# Reading an antibody interface: substitutions in an Fv against birch Olee1-like protein

The starting design is an antibody Fv modelled against the Olee1-like protein of silver birch, Betula pendula, where it sits on a surface made mostly of loops.

Target sequence: ESRFFVEGKVYCDNCRTQFVTKLSTYMKGAKVSLECRNREGGTLIYSSDSETDKSGTYRIPVDGDHEEEICEIALKKSSDPDCSEVSKDPFLKKSARISLTKNNGISTPVRLANPLGFMKKKPLPECAKALRELGMNPDDVIQ

Starting design: VH: QITLKESGPTLVKPTQTLTLTCTVSGFSLTDDNFHWIRQPPGKALEWLGVIFEGDRKIYNAAFMSRLTITKDNSKNQVVLTMNNMDPVDTATYYCARLGDDSQGVAYWGQGTLVTVSS VL: DIQMTQSPSSLSASVGDRVTITCKASQDVVFFVAWYQQKPGKAPKLLIYDGPKRATGVPDRFSGSGYGTDFTFTISSLQPEDIATYFCQQYFFYPLTFGQGTKLEIK

Folding the sequences together gives this model.
Amino acid sequence: ESRFFVEGKVYCDNCRTQFVTKLSTYMKGAKVSLECRNREGGTLIYSSDSETDKSGTYRIPVDGDHEEEICEIALKKSSDPDCSEVSKDPFLKKSARISLTKNNGISTPVRLANPLGFMKKKPLPECAKALRELGMNPDDVIQ
Amino acid sequence: QITLKESGPTLVKPTQTLTLTCTVSGFSLTDDNFHWIRQPPGKALEWLGVIFEGDRKIYNAAFMSRLTITKDNSKNQVVLTMNNMDPVDTATYYCARLGDDSQGVAYWGQGTLVTVSS
Amino acid sequence: DIQMTQSPSSLSASVGDRVTITCKASQDVVFFVAWYQQKPGKAPKLLIYDGPKRATGVPDRFSGSGYGTDFTFTISSLQPEDIATYFCQQYFFYPLTFGQGTKLEIK
Repeated sequence: ESRFFVEGKVYCDNCRTQFVTKLSTYMKGAKVSLECRNREGGTLIYSSDSETDKSGTYRIPVDGDHEEEICEIALKKSSDPDCSEVSKDPFLKKSARISLTKNNGISTPVRLANPLGFMKKKPLPECAKALRELGMNPDDVIQ
Repeated sequence: QITLKESGPTLVKPTQTLTLTCTVSGFSLTDDNFHWIRQPPGKALEWLGVIFEGDRKIYNAAFMSRLTITKDNSKNQVVLTMNNMDPVDTATYYCARLGDDSQGVAYWGQGTLVTVSS
Repeated sequence: DIQMTQSPSSLSASVGDRVTITCKASQDVVFFVAWYQQKPGKAPKLLIYDGPKRATGVPDRFSGSGYGTDFTFTISSLQPEDIATYFCQQYFFYPLTFGQGTKLEIK
């Protein structure tokens, strides 16, 4: 019997970059779901919901080995109505895919997910300067 | 087979512009992110920048005033241009790509040593 | 920019020894630290990433751990072919930054 713990963070993407910047803030109370689907038809096999704590961190206990499935963390509901947009562009979606099997070389039961971000509807006024200083054209943010 | 291969001049004079080409096979140039990273002799690796699948770019701020990264889809190439070269820019230059399900740099070109001297 | 401070700068050990290298980030990078092996004249080779994940084909004797700012890379039983320089690297914030490296030698 396999038991895993999936752990990750949710942030507010204040600049609409879909990666963490120094202007990003972690979100308490954001709702996420672990979803495992079969590889052939994408049928949902396993699902478990969770909510982030005050540090923006969620932790999901998972039973069973899911080697034959594709498991991902999905954003479900923002805790901040001003920062609630989820990108639907498949090319801009950061992967939060999680390997939930003993056969992947990871010895600990904790599996860490990439951070996921709800986007602000408009970038903060500070974003243009911050992105230029970072080396990014502010016009390249998600529209 | 997936490969990244850097090509370009190995000797450049101070003030000249360096152009390096990374020829990519086994990846989708339009759908993937490509990085340029350099290593001065005997020193730590320095990240120069990335070009994303949507042609978005991020440059290391220390180099951004003289650095351009572009894609040439017709030749399946990622191109680095660096103006105003100086002897301190002598380094091995690498083209790189992250792994499929990872943010670690899993794919490195062999590197090309560029020497800047008069 | 996030500074990655790697310790020690050099290390000498015998075959079969347990080797530990540490890396400290100047800011919280969650688990986004990778470890690379680099042999002279070669490109770096990814060993460990995204926390404890081992890259494909990397032997079990290599492992990584850490969260936040303090990260550890371990070779559980040193082999002769492990002579190399090892680097940590963070990729949580741009710019991506690397540690200065640890040169590992066999006694």

Residues are numbered sequentially along each chain, not by an antibody scheme. All structures and outcomes here are computed predictions, not measurements of affinity.

In CDR-H2, heavy-chain Ile58 rests on a hydrophobic patch of target Phe19, Leu134 and Met136. Heavy-chain Arg56 lies against target Asp140, and heavy-chain Tyr59 forms a backbone-to-backbone hydrogen bond with target Gly135, which heavy-chain Met64 also touches.

Light-chain Tyr94 shares the hydrophobic patch, while its CDR-L3 neighbours Phe92 and Phe93 cover the target loop from Val20 to Lys22. In CDR-L1, light-chain Val30 meets target Lys9, and light-chain Phe31 and Phe32 span target Leu112 to Pro115. CDR-L2 reaches target Ile106.

## 1. Light-chain K53L

With light-chain K53L, the modelled interface is essentially unchanged. Leucine leans on target Ile106 as lysine did, suggesting that lysine's hydrocarbon stem already supplies similar contact. Gains elsewhere, including a salt bridge from heavy-chain Asp32 to target Lys94, bring no net benefit, and the start remains the best design so far.

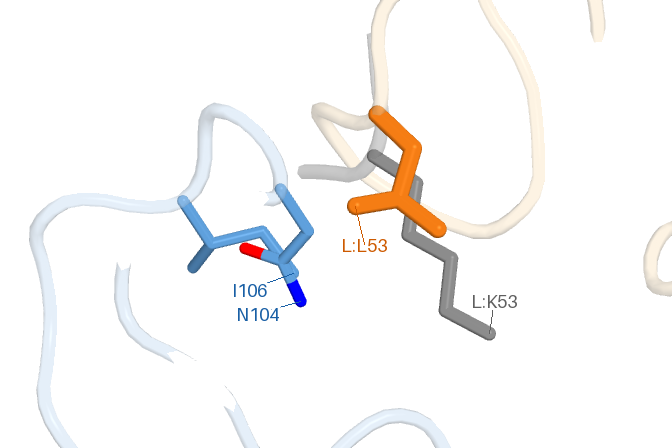
Light-chain K53L near target Asn104 and Ile106, with the old side chain in gray, the new one in orange and target residues in blue. Dashes in these pictures mark polar contacts in a single prediction; a bond that most other predictions lack is treated as absent in the text.

## 2. Heavy-chain R56N

Heavy-chain R56N makes the modelled interface deteriorate sharply. Arginine extends from CDR-H2 to the acidic target Asp140, whereas asparagine is short and neutral. Lost reach or charge may be responsible, but the mutant cannot be placed reliably on the target, so its contacts are unknown.

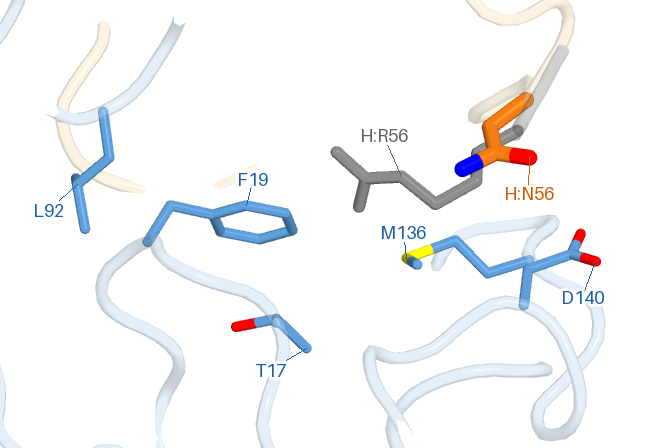
Heavy-chain R56N among target Thr17, Phe19, Met136 and Asp140.

## 3. Light-chain F92I and F93H

When light-chain F92I and F93H come together, the modelled interface deteriorates. Both phenylalanines touched target Val20, and the second also covered target Thr21 and Lys22. A branched isoleucine and a more polar histidine may fit this loop less well, though the resulting pose is uncertain and neither can be blamed alone.

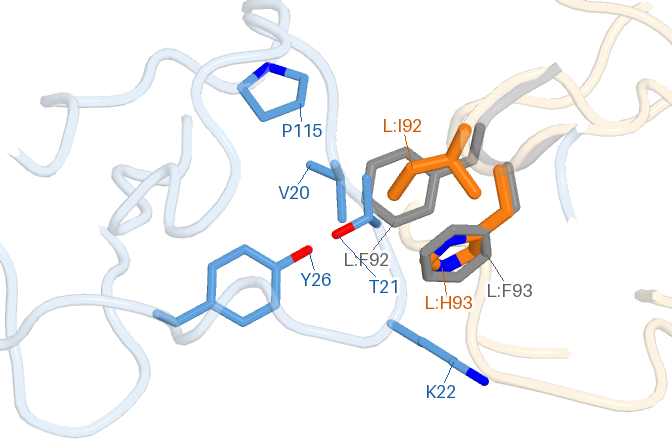
Light-chain F92I and F93H beside target Val20, Thr21, Lys22, Tyr26 and Pro115.

## 4. Heavy-chain Q103L and light-chain F93Y

This mutant combines heavy-chain Q103L with light-chain F93Y, and the modelled interface deteriorates. The CDR-H3 glutamine only grazed target Asn114, while the phenylalanine lay along target Val20 to Lys22. Tyrosine's hydroxyl could be awkward there, but no dependable pose emerges, and either substitution could be responsible.

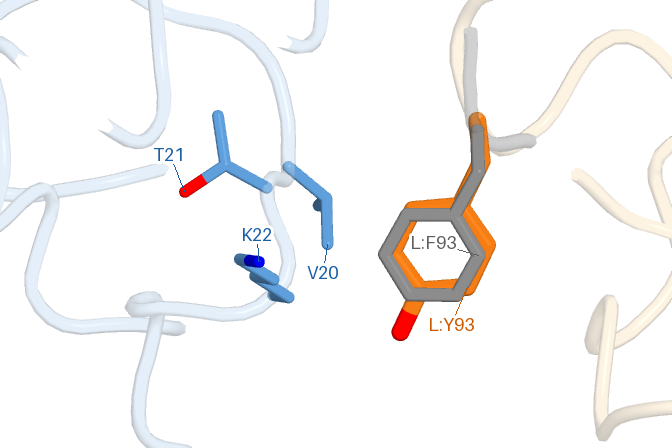
Light-chain F93Y against target Val20, Thr21 and Lys22.

## 5. Heavy-chain Y59L

The modelled interface deteriorates with heavy-chain Y59L. Tyrosine bonded to target Gly135 through its backbone, which leucine could also do, so that contact does not explain the loss of a reliable pose. Perhaps the ring helps hold CDR-H2 in shape: a backbone contact can still depend on its side chain.

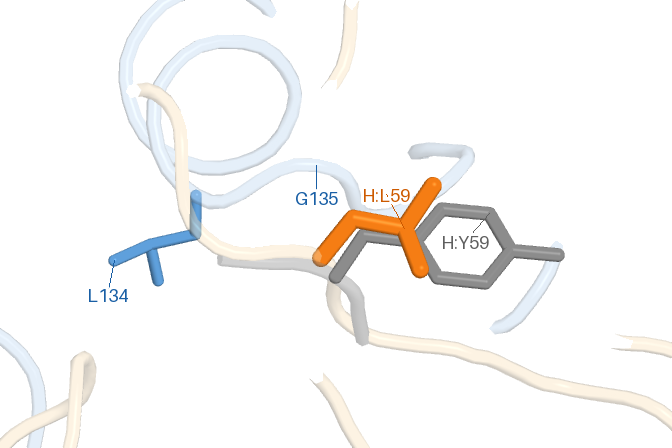
Heavy-chain Y59L next to target Leu134 and Gly135.

## 6. Heavy-chain I58G

Heavy-chain I58G brings a large deterioration in the modelled interface. Isoleucine sat against target Phe19, Leu134 and Met136, and with glycine the Fv finds no convincing placement. Removing the side chain probably leaves this hydrophobic patch uncovered and may also loosen the loop.

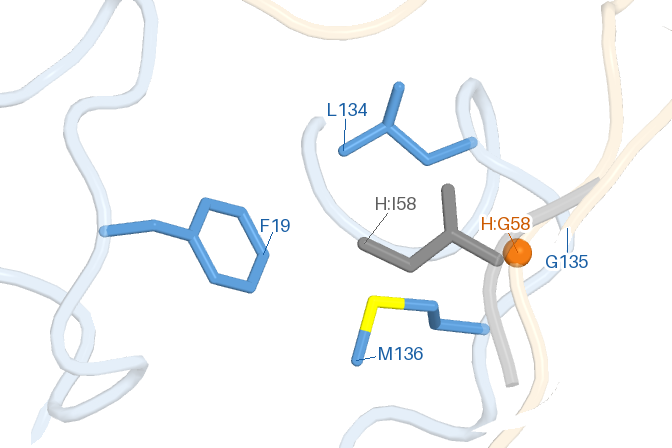
Heavy-chain I58G facing target Phe19, Leu134, Gly135 and Met136.

## 7. Light-chain P95W

With light-chain P95W, the modelled interface deteriorates severely. Proline made only glancing contact with target Leu134, so its value may lie in constraining CDR-L3. Tryptophan removes that constraint and adds considerable bulk, and the mutant's placement is too uncertain to separate these explanations.

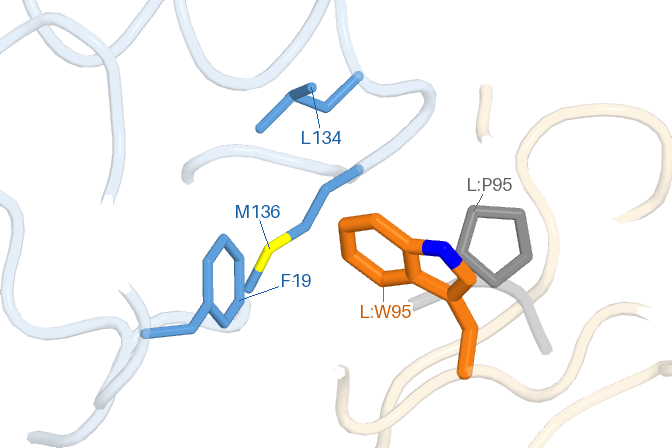
Light-chain P95W near target Phe19, Leu134 and Met136, with the old binder laid onto the new pose.

## 8. Light-chain V30S and F93Y

Pairing light-chain V30S with F93Y makes the modelled interface deteriorate greatly. Valine had touched target Lys9 and phenylalanine the target's Val20 loop; the new contacts cannot be assigned. The drop exceeds that of mutant 4, which shares F93Y, hinting that small, polar serine suits this site poorly, although it is never tested alone.

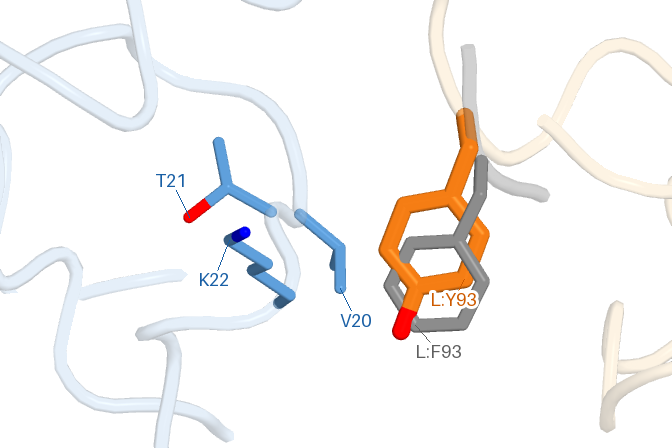
Light-chain F93Y alongside target Val20, Thr21 and Lys22.

## 9. Light-chain F92L

Light-chain F92L improves the modelled interface, and this mutant replaces the start as the best design so far. Leucine keeps the contact with target Val20, so an aromatic ring appears unnecessary here.

Elsewhere, heavy-chain Asp32 gains a salt bridge to target Lys94, and heavy-chain Asp101 meets target Ser99. Less favorably, heavy-chain Arg97 approaches the similarly charged Lys94, and heavy-chain Arg56 leaves target Asp140. The smaller side chain may let the whole Fv settle differently.

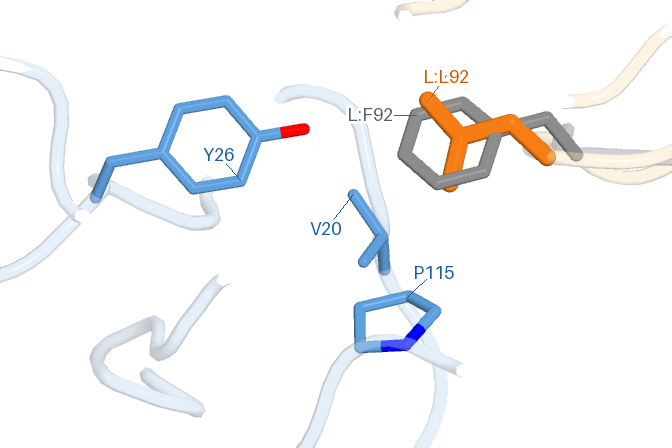
Light-chain F92L among target Val20, Tyr26 and Pro115.

## 10. Heavy-chain D32Y

Heavy-chain D32Y leaves the modelled interface about level and is not kept. Tyrosine gives up the salt bridge to target Lys94 and finds no lasting partner. However, neighbouring heavy-chain Asp31 in CDR-H1 takes over the bridge, and heavy-chain Arg97 no longer crowds that lysine, which plausibly offsets the loss.

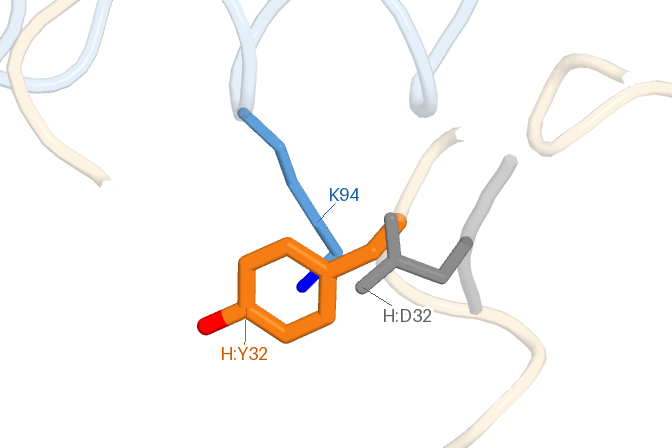
Heavy-chain D32Y near target Lys94.

## 11. Light-chain K53S

The modelled interface improves with light-chain K53S, which is carried forward. Lysine pressed against target Ile106, whereas serine only brushes it and target Val110. Meanwhile, light-chain Pro52 reaches target Thr108, and light-chain Thr56 hydrogen-bonds to the backbone of target Asn104. Since leucine also removed the charge, without benefit in the starting design, small size is the likelier explanation: it may let the rest of CDR-L2 approach.

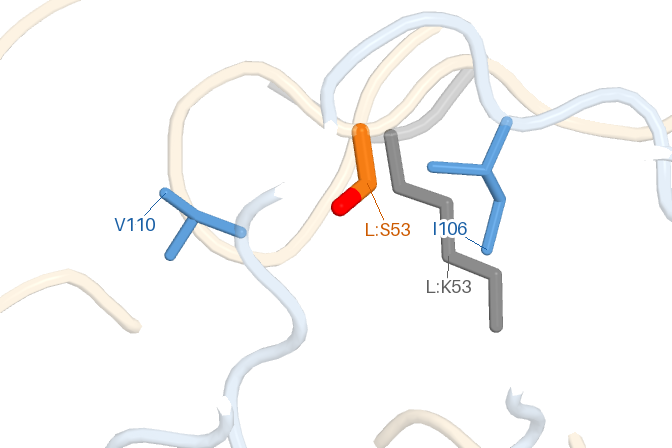
Light-chain K53S beside target Ile106 and Val110.

## 12. Heavy-chain D101F and light-chain L92F

Heavy-chain D101F with the light-chain reversion L92F makes little difference to the modelled interface, and neither is retained. The CDR-H3 phenylalanine spreads over target Arg97, Ile98 and Ser99, where aspartate met only Ser99. Light-chain residue 92 shifts from target Val20 to Pro115, light-chain Phe32 loses target Asn114 and Pro115, and heavy-chain Ile58 loses target Leu134. Gains and losses may cancel.

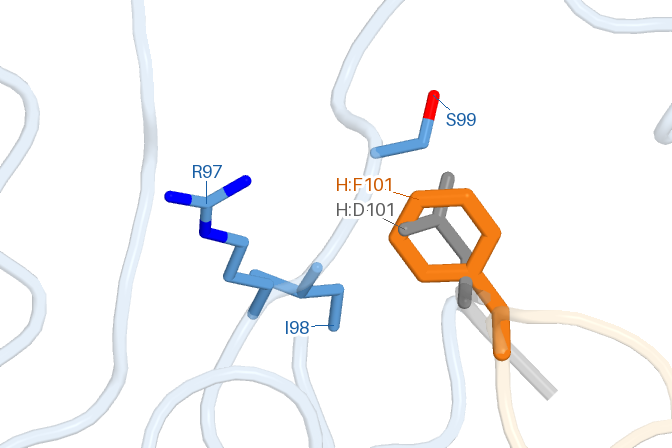
Heavy-chain D101F along target Arg97, Ile98 and Ser99.

## 13. Light-chain R54S

After light-chain R54S the modelled interface holds steady, so arginine stays. Its hydrogen bond to target Ser107 gives way to faint contact with target Gly105 to Ser107. Light-chain Ser53 replaces light-chain Tyr49 against target Ile106, and some contacts lapse elsewhere. The hydrogen bond seems dispensable.

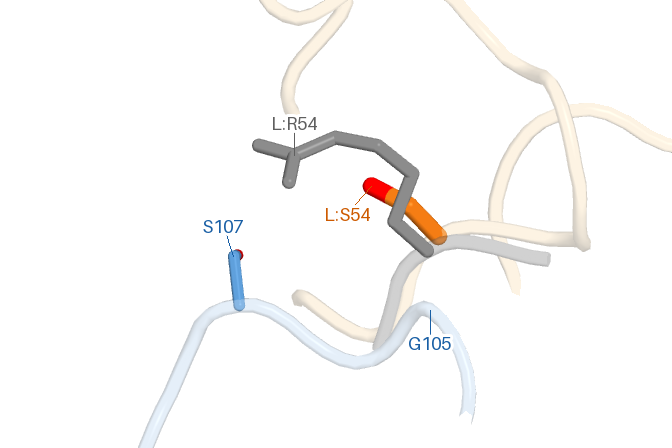
Light-chain R54S near target Gly105 and Ser107.

## 14. Heavy-chain E53T and L98D

Together, heavy-chain E53T and L98D improve the modelled interface slightly, and both enter the best design so far. In CDR-H2, threonine preserves glutamate's contact with target Phe91 and adds a hydrogen bond to its backbone. Residue 98 of CDR-H3 has no consistent target contact before or after. The new bond is an appealing explanation, but an indirect effect of the aspartate cannot be excluded.

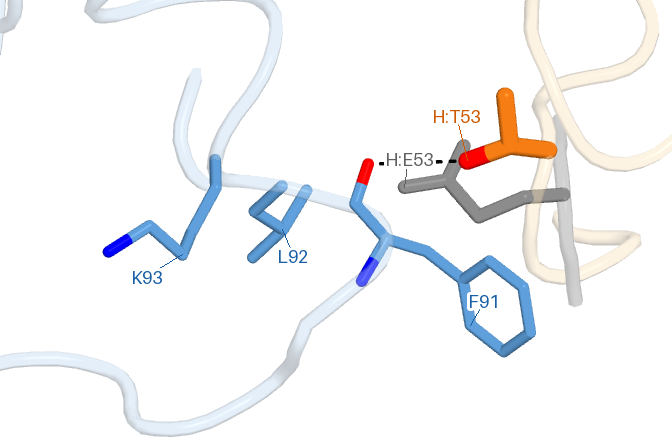
Heavy-chain E53T beside target Phe91, Leu92 and Lys93.

## 15. Heavy-chain R56K and light-chain F93Y

With heavy-chain R56K and light-chain F93Y, the modelled interface deteriorates steeply. Arginine had been hydrogen-bonding to the backbone of target Thr17, and phenylalanine covering target Val20 and Thr21; the mutant has no trustworthy pose. Lysine keeps the charge but lacks arginine's flat array of hydrogen-bond donors, and tyrosine adds a hydroxyl. Either could matter, conservative as both look.

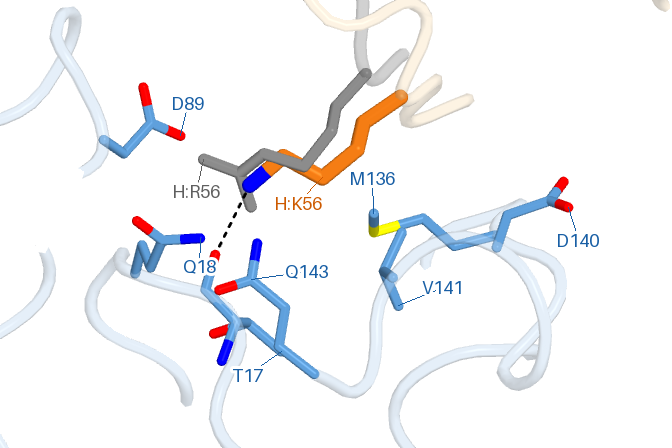
Heavy-chain R56K among target Thr17, Gln18, Met136 and Asp140.

## 16. Light-chain V30I

Light-chain V30I improves the modelled interface and is kept. Isoleucine stays against Lys9, on a target strand, and also reaches target Tyr26. Light-chain Arg54 gains a hydrogen bond to the backbone of target Gly105, while light-chain Asp50 leaves target Leu112. A little more hydrophobic bulk seems to suit this position, consistent with the serine-containing mutant 8.

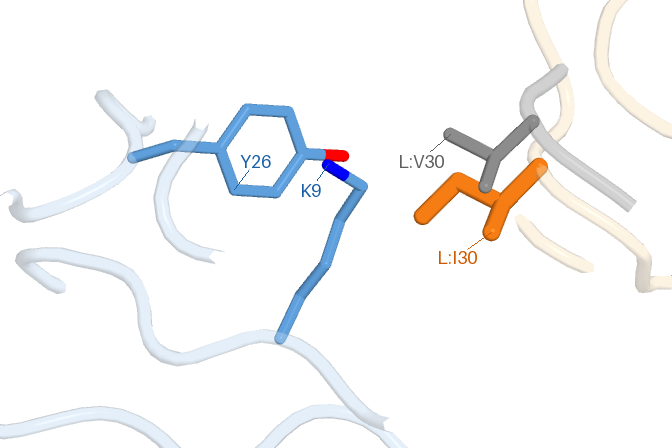
Light-chain V30I next to target Lys9 and Tyr26.

## 17. Light-chain F31H

The modelled interface improves with light-chain F31H, giving a new best design so far. Histidine holds on to target Leu112 but drops phenylalanine's contact with target Ala113. Nothing is gained elsewhere, so the contacts do not account for the improvement.

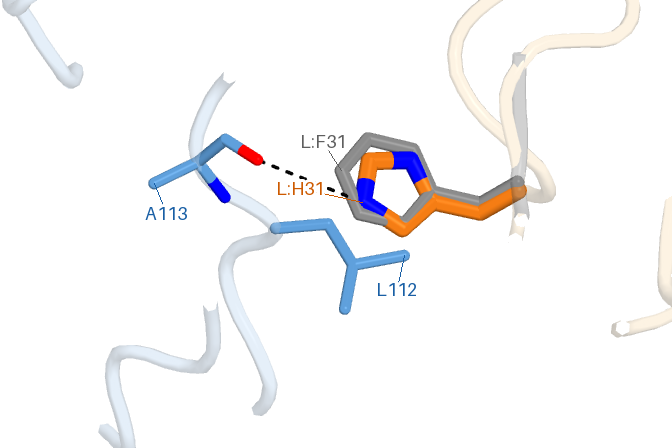
Light-chain F31H against target Leu112 and Ala113.

## 18. Light-chain H31F and F32L

This mutant joins the light-chain reversion H31F to F32L; the modelled interface improves, and both are carried forward. Phenylalanine regains target Ala113, while leucine keeps target Pro115 but releases target Asn114, which now hydrogen-bonds to light-chain Asp50. Heavy-chain Asp101 gains a salt bridge to target Arg97, and light-chain Pro52 meets target Ile106.

The sequence differs from mutant 16 only by F32L, so leucine is favored when light-chain residue 31 is phenylalanine, perhaps because it makes room around target Asn114. Leucine is not tested alongside histidine.

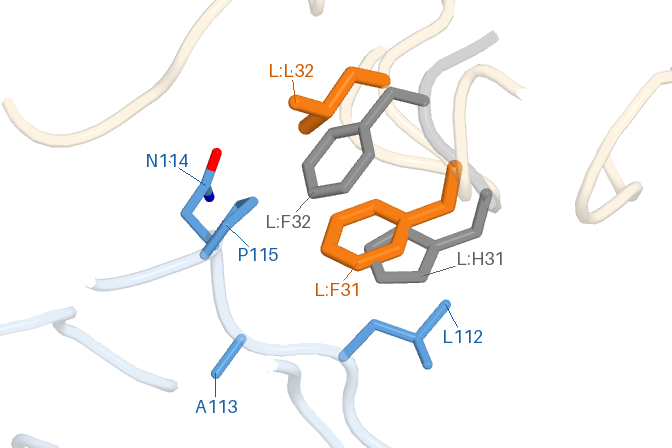
Light-chain H31F and F32L along target Leu112, Ala113, Asn114 and Pro115.

## 19. Heavy-chain G54K

Heavy-chain G54K leaves the modelled interface much as it was and is not adopted. Glycine scarcely reached target Phe91, whereas lysine lies against it and target Asp89. Heavy-chain Asp32 gains a salt bridge to target Lys93, but positive heavy-chain Arg97 also nears that lysine, and heavy-chain Phe52 and Ile58 lose target Phe19 and Gly135, respectively. The new contacts appear to be paid for elsewhere.

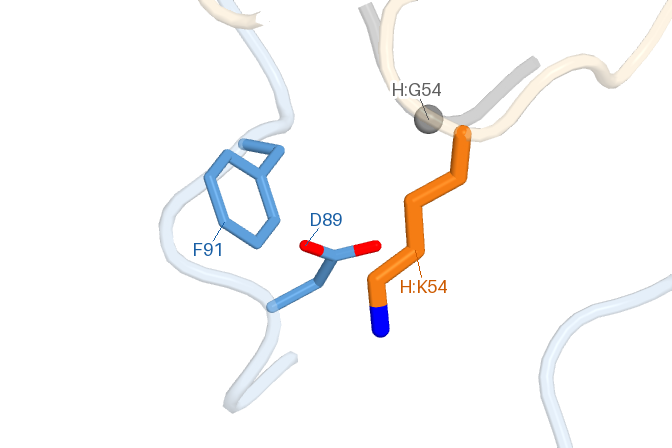
Heavy-chain G54K beside target Asp89 and Phe91.

## What this target wants from a binder

The best design overall is mutant 18, whose modelled interface is confidently predicted and greatly improved over the start. It carries heavy-chain E53T and L98D with light-chain V30I, F32L, K53S and F92L.

Final design: VH: QITLKESGPTLVKPTQTLTLTCTVSGFSLTDDNFHWIRQPPGKALEWLGVIFTGDRKIYNAAFMSRLTITKDNSKNQVVLTMNNMDPVDTATYYCARDGDDSQGVAYWGQGTLVTVSS VL: DIQMTQSPSSLSASVGDRVTITCKASQDVIFLVAWYQQKPGKAPKLLIYDGPSRATGVPDRFSGSGYGTDFTFTISSLQPEDIATYFCQQYLFYPLTFGQGTKLEIK

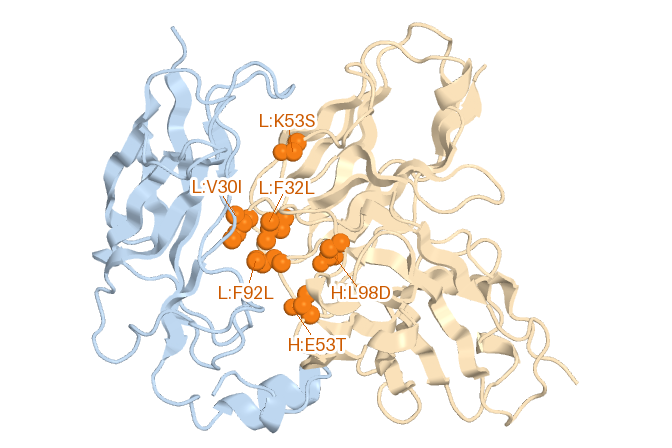
The final complex, with the target in pale blue, the binder in pale orange and side chains that differ from the start as orange spheres.

The predictions favor hydrophobic cover for target Phe19, Leu134 and Met136, supplied by heavy-chain Ile58, with heavy-chain Phe52 and light-chain Tyr94 joining at Phe19. Around that patch they favor hydrogen bonds to the target backbone: heavy-chain Arg56 to Thr17, Tyr59 to Gly135 and, more tentatively, Thr53 to Phe91. Heavy-chain Asp101 complements the charge of target Arg97, though that pairing is not tested separately.

On the light chain, they favor medium aliphatic side chains: Ile30 by target Lys9, Leu32 on target Pro115 and Leu92 on target Val20. Light-chain position 31 accepts either phenylalanine or histidine against target Leu112, and position 53 does best with small serine. Light-chain Phe93 is safest left in place, since every mutant altering it deteriorates, albeit always with a second substitution.

The predictions disfavor stripping the side chain from heavy-chain Ile58, shortening heavy-chain Arg56, swapping heavy-chain Tyr59 for leucine and putting tryptophan in place of light-chain Pro95. Added contacts alone often bring no gain, and several improvements come from smaller side chains that appear to let their neighbours fit.